# A nanobody interface on an ACT-like domain

The target is an ACT-like domain-containing protein from Gammaproteobacteria, possibly represented by a single domain, and the binder is a 122-residue nanobody. All structures and outcomes here are computed, and experiments might show different effects on binding.

Target sequence: MDDERLYRFEFPERPGALLAFLTAIGNNWNISLFHYRNHGSDYGRLLAGVQIPDVELESFRQHVDDLGYPHTDESDNPVYKMFLA

Starting design: QVQLAESGGGLVQAGGSLRLSCAASGRTSDIFGEGWFRQAPGKERDFVAGIKLSNGKTYYADSVKGRFTITRDNYKNTLYLQMDSLKPEDTAVYYCKGAVPDEDTGRPVAVWGQGTLVTVSS

This is the structural model for those sequences.
Amino acid sequence: MDDERLYRFEFPERPGALLAFLTAIGNNWNISLFHYRNHGSDYGRLLAGVQIPDVELESFRQHVDDLGYPHTDESDNPVYKMFLA
Amino acid sequence: QVQLAESGGGLVQAGGSLRLSCAASGRTSDIFGEGWFRQAPGKERDFVAGIKLSNGKTYYADSVKGRFTITRDNYKNTLYLQMDSLKPEDTAVYYCKGAVPDEDTGRPVAVWGQGTLVTVSS
Repeated sequence: MDDERLYRFEFPERPGALLAFLTAIGNNWNISLFHYRNHGSDYGRLLAGVQIPDVELESFRQHVDDLGYPHTDESDNPVYKMFLA
Repeated sequence: QVQLAESGGGLVQAGGSLRLSCAASGRTSDIFGEGWFRQAPGKERDFVAGIKLSNGKTYYADSVKGRFTITRDNYKNTLYLQMDSLKPEDTAVYYCKGAVPDEDTGRPVAVWGQGTLVTVSS
């Protein structure tokens, strides 16, 4: 079963923001998709695919909330969902 | 920033085989998924097959399972659809679709090719 979920994050342009994400999320869940862009503003944007079993979803949401960065669950985006049979 | 170009369509007899290609160009590292869709005359564009580039998993519409095979050459950035045991109901324009992050928002958005016609005669 494909337990990949897609999340979009905004990170401030400050030291350690991306490292904080990798430490909080990447140490606990496999990151299967990682597209990061700096747009020349105060923010970077990440589209991340994260493999999260259903039983761990509440823990994942808590880790994301503790990070405090703006984020959006894109798992139901029609473009992404087209790969689900 | 990403362009897709299909080729390989044509006329084939029922029971025959055909291989479609979809060459990607531009910022191809942005592509996280690709797939084939088809549109028969008078019908909506329907999913045929897809591949998730993050893990290589493939997905097929029930109507083509066991007959069609999707593959990707990551060196050439080219998506293929091997179509075997073709039936007249497979007649359609076949479209290649890519999934990329939007340049401004980062949201998943689609890029489409121009389409290639497949006609399966009885």

Numbering is sequential along each chain, and every change is in the binder. The starting design lies across the target's strands and C-terminal end. In CDR1, D30 forms a salt bridge with target R37, and F32 rests on target L33 and L47. In CDR2, K52 pairs with target D2 and E4. CDR3 runs from target M82 and F83 across to R45 and R8, while framework F37 also meets target M82.

## CDR3 and the surrounding contacts

The first mutant combines Y59W and A99L. In CDR2, Y59 hydrogen-bonds to target D2 and lies against F83 and L84; in CDR3, A99 also meets target F83. The calculation strongly disfavors the pair and finds no reliable binding pose. Enlarging both residues may crowd F83, though either change could be responsible.

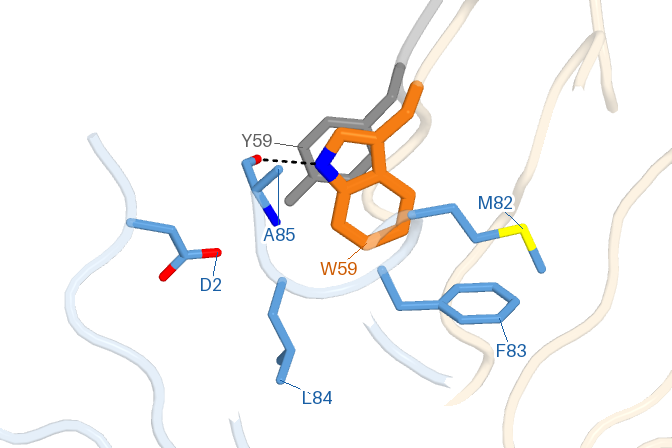
Y59W beside target D2 and M82 to A85, with the old side chain gray, the new one orange and target residues blue. Here and below, any dashes link polar atoms that lie close in one sampled model; only those that persist from model to model count as bonds in the text.

D104E and V109E both lie in CDR3, where D104 makes a backbone hydrogen bond to target R45 and V109 only grazes target V79. Predicted affinity is essentially unchanged. Both contacts persist, although binder P108 loses its backbone bond to target N77. A backbone bond and a glancing contact probably ask little of the side chain.

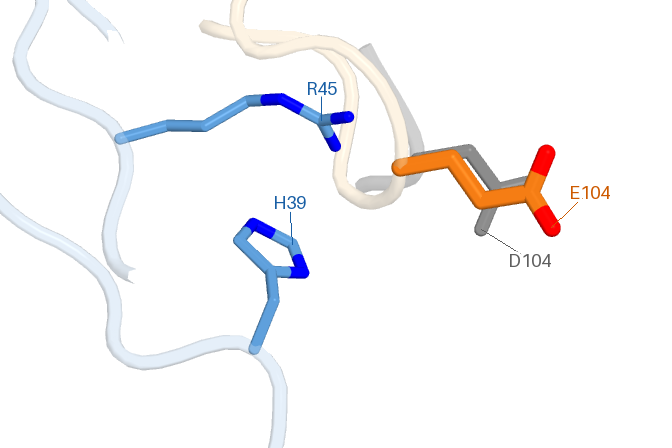
D104E with target H39 and R45.

R27E is paired with P108N. R27 lies against the like-charged target R37, while P108 sits among target L47, E74, N77 and V79. This mutant comes out far behind in the prediction, with no dependable pose. Losing proline's rigid, nonpolar ring may outweigh any relief of charge repulsion, but the effects are not separated.

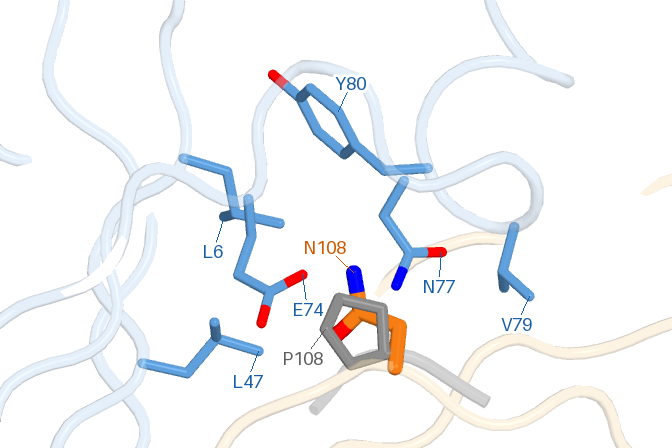
P108N, laid onto the earlier design's pose, with target L6, L47, E74, N77, V79 and Y80.

In the mutant with G106K and R107V, the original glycine brushes target R8 and L47, and the arginine lies against target R8 while forming a salt bridge with E74. A large reduction in affinity is expected, and the complex cannot be placed reliably. Plausibly, lysine brings positive charge into an arginine-rich region just as valine removes the bridge.

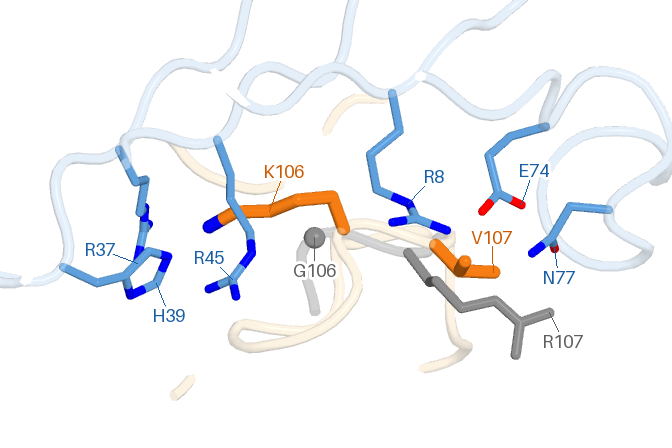
G106K and R107V, laid onto the earlier design's pose, with target R8, R37, H39, R45, E74 and N77.

R27K and Y59L alter the residue against target R37 and the tyrosine that touches target D2, F83 and L84. The prediction is about level with the best design so far, still the starting one. K27 keeps a positive charge near R37, and L59 meets F83 and A85 without bonding to D2, suggesting that this bond is dispensable.

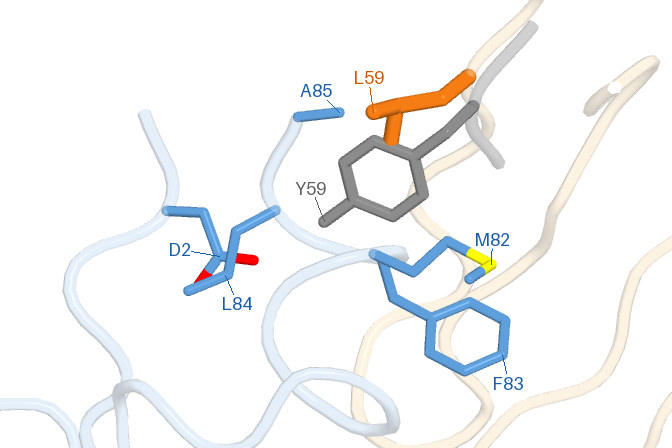
Y59L with target D2 and M82 to A85.

## CDR3 along the target's strands

G106F and R107K replace the glycine that skims target R8 and L47 and the arginine bridged to target E74. The modelled interface improves, and both changes are carried forward. F106 lies against target R8, H35 to R37, and R45 to L47, whereas K107 loses the bridge and makes only light contact. Binder Y59 gains a hydrogen bond to the backbone of target F83. The ring probably fills vacant space, since leucines and arginine stems offer nonpolar surface, but its contribution is not isolated.

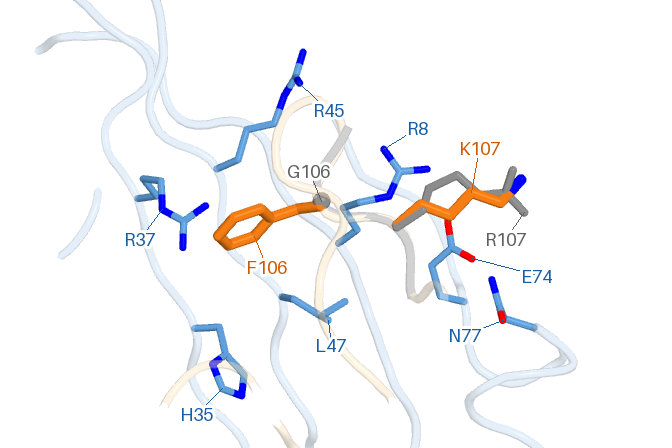
G106F and R107K with target R8, H35, R37, R45, L47, E74 and N77.

Next come P108L and V109L. P108 now contacts target L6, L47, E74, N77 and V79, and V109 remains at the edge of V79. Predicted affinity is lower than for the best design so far. L108 reaches Y80 but gives up L47 and E74, L109 stays marginal, and binder D30 loses its salt bridge to target R37. Proline's shape may matter more here than hydrophobicity alone.

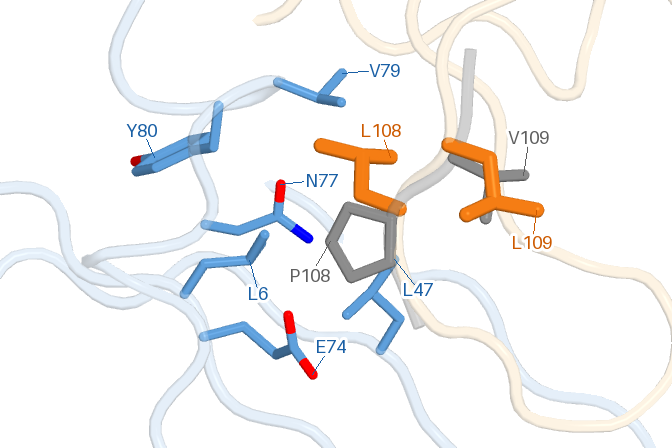
P108L and V109L with target L6, L47, E74, N77, V79 and Y80.

## CDR1 and the target's C-terminal end

S29D and F32G change CDR1, where S29 scarcely reaches target H35 and F32 rests on target L33, L47 and Y80. The pair is heavily disfavored by the calculation, leaving the pose uncertain. Removing the aromatic ring from its hydrophobic patch is the likelier cause.

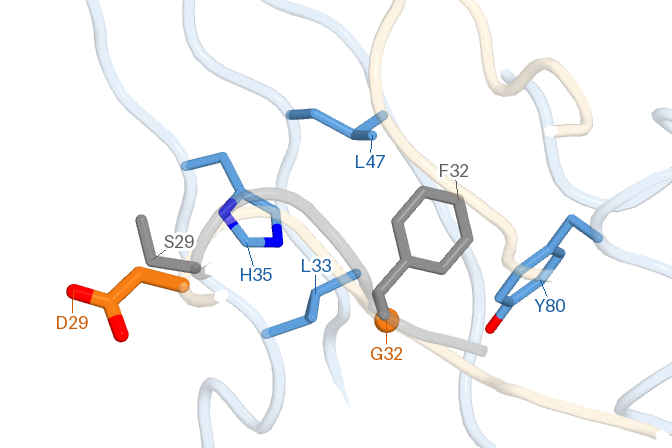
F32G and S29D with target L33, H35, L47 and Y80.

Y59F removes the hydroxyl from the tyrosine beside target F83 and L84, and P108R replaces the proline seated among target L6, L47 and V79. Predicted affinity falls sharply, and no trustworthy pose emerges. A long, charged arginine probably suits the proline's largely nonpolar site poorly, although Y59F may contribute.

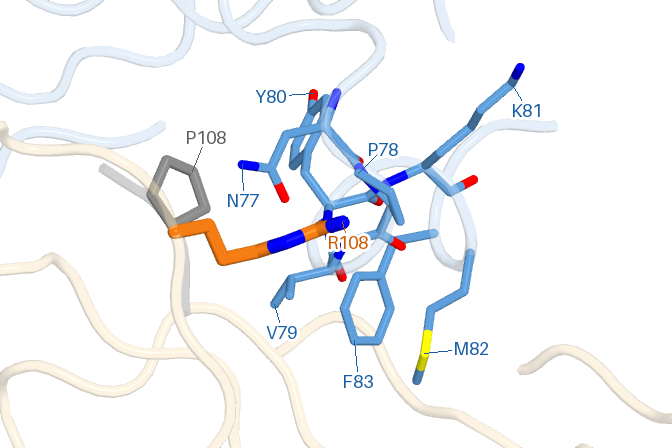
P108R, laid onto the earlier design's pose, with target N77 to F83.

G35R accompanies K107Q. Binder G35 has no persistent target contact, and K107 lightly touches target R8, E74 and N77. The modelled interface deteriorates severely, with no convincing placement of the binder. The old contacts do not explain this; there may simply be no room for arginine at position 35.

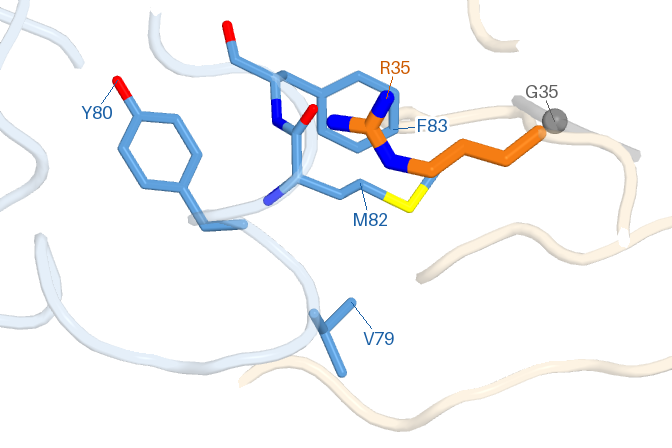
G35R, laid onto the earlier design's pose, with target V79, Y80, M82 and F83.

Y59H is combined with K97A. Y59 bonds to the backbone of target F83 and lies against F83 and L84, while K97, at the base of CDR3, meets target M82. This mutant comes out ahead in the prediction and becomes the best design so far. H59 contacts target A85, A97 contacts target F83, and binder F37, K52 and A110 gain contacts with target F83, L84 and V79, respectively. Shortening the lysine may let these hydrophobic target residues settle closer, though this pair cannot apportion credit.

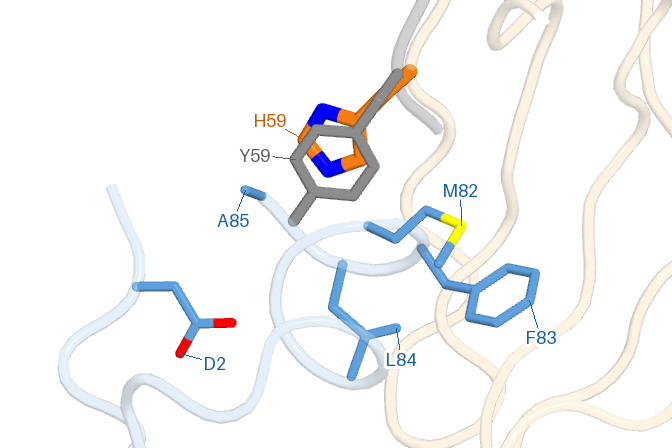
Y59H with target D2 and M82 to A85.

## The rim and core of the interface

K57R and G98N affect a CDR2 lysine with no lasting target contact and a CDR3 glycine that just reaches target F83. The calculation shows no clear preference, so neither is kept. R57 brushes target M1 and N98 remains marginal at F83, probably adding too little contact to matter.

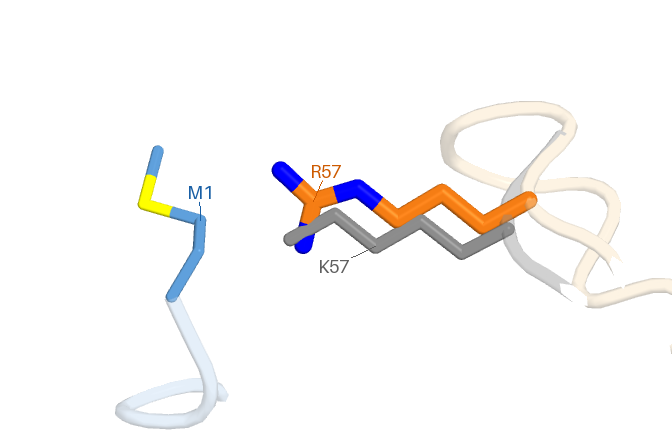
K57R with target M1.

S29E alone replaces the serine at the fringe of target H35. Affinity is predicted to stay about the same. Glutamate makes equally faint contact, suggesting that this position tolerates negative charge without benefiting from it.

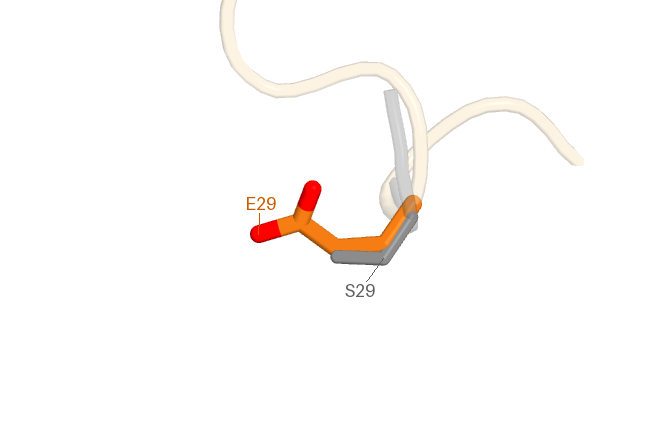
S29E, with no target residue close enough to be drawn.

A97D and F106Y modify the alanine against target F83 and the ring that spans target R8, H35 to R37, H39, and R45 to L47. Together they are expected to reduce affinity. D97 only grazes M82, Y106 loses R8 and H39, and binder F37 parts from target F83. A carboxylate beside hydrophobic residues is a plausible penalty, and the added hydroxyl may also fit poorly.

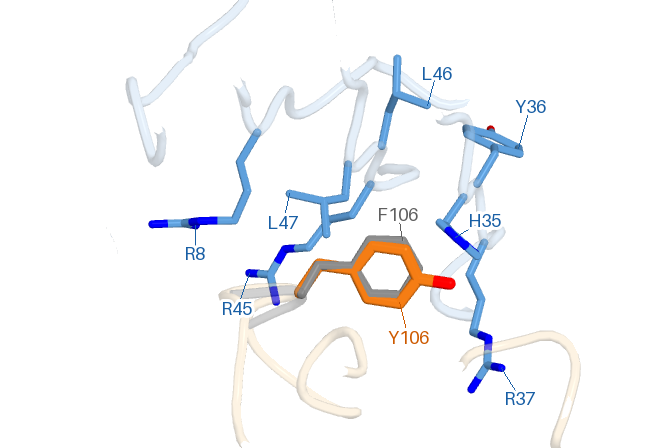
F106Y with target R8, H35 to R37, and R45 to L47.

D30Q and V109I replace the salt-bridge partner of target R37 and the valine bordering target V79. The predicted result is comparable to the best design so far, and the pair is not retained. Q30 only skims target H35 and R37, and I109 remains peripheral. The bridge appears to contribute little, unless new contacts from binder K52 and H59 offset its loss.

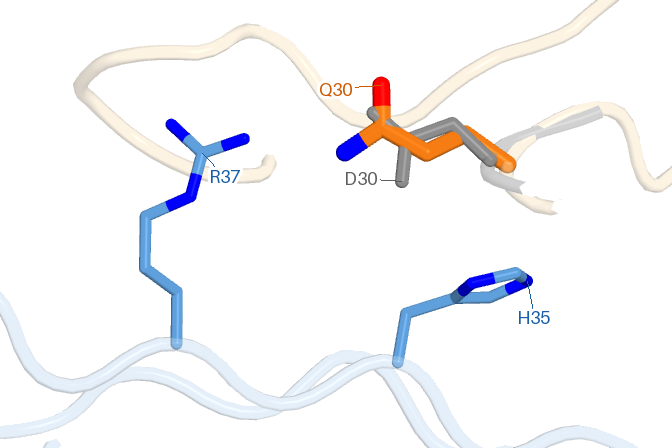
D30Q with target H35 and R37.

## CDR2 and the base of CDR3

S54F changes a CDR2 serine that now contacts target L33. Predicted affinity is higher, and the change is carried forward. F54 covers target I31, S32, L33 and F34. Binder F47 gains contact with target F83, while some contacts elsewhere lapse, including that of binder H59 with target A85. This single change earns the credit, probably because its ring buries nonpolar surface that serine leaves exposed.

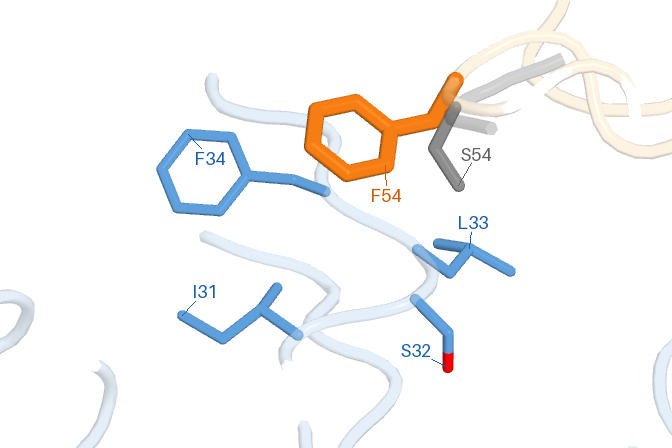
S54F, with the old binder laid onto the new pose, beside target I31 to F34.

A97K restores the original lysine in place of the alanine against target F83. The mutant falls far behind the best design so far in the prediction. K97 makes only slight contact with target V79 and M82, and binder F37 and F47 both lose target F83. This isolated reversal supports a small, uncharged residue at 97, which apparently lets the framework close against F83.

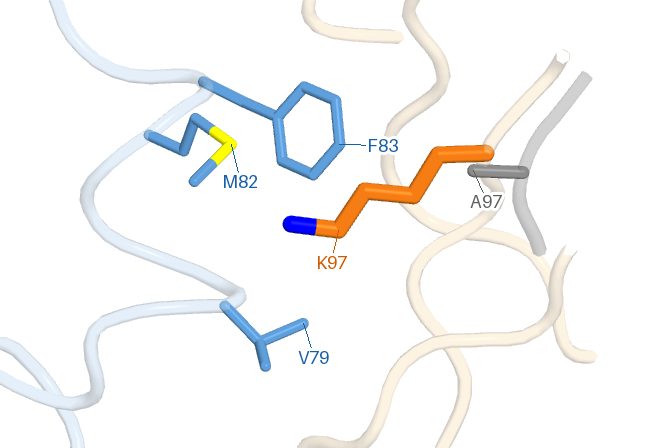
A97K with target V79, M82 and F83.

## The complete interface

The best design overall carries S54F, Y59H, K97A, G106F and R107K. The calculation strongly favors it over the starting design and models its interface with confidence.

Final design: QVQLAESGGGLVQAGGSLRLSCAASGRTSDIFGEGWFRQAPGKERDFVAGIKLFNGKTHYADSVKGRFTITRDNYKNTLYLQMDSLKPEDTAVYYCAGAVPDEDTFKPVAVWGQGTLVTVSS

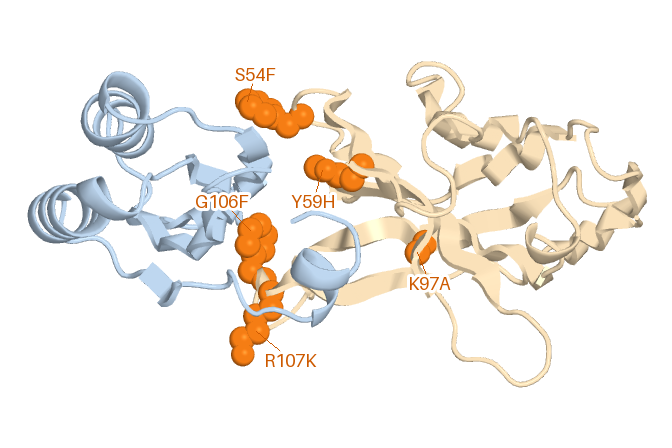
The whole final complex, with the target pale blue, the binder pale orange and side chains that differ from the start as orange spheres.

The predictions favor nonpolar coverage of the target's strands and C-terminal end. Phenylalanine at binder 54 covers target I31 to F34, and alanine at 97 appears to let framework F37 and F47 reach target F83. These two choices are supported by single changes. Evidence from paired changes favors phenylalanine at 106 against target R8, R37 and R45 to L47, the ring of binder F32 against target L33 and L47, and proline at 108 among target L6, L47 and V79.

Binder positions 27, 29, 30, 57, 98, 104 and 109 accept some substitutions with little predicted effect. Position 59 accommodates leucine or histidine, and 107 accommodates arginine or lysine. The calculations argue against charge at 97 and, less certainly because the changes come in pairs, against replacing P108, removing the ring of F32, placing lysine or tyrosine at 106, or enlarging binder G35 or A99.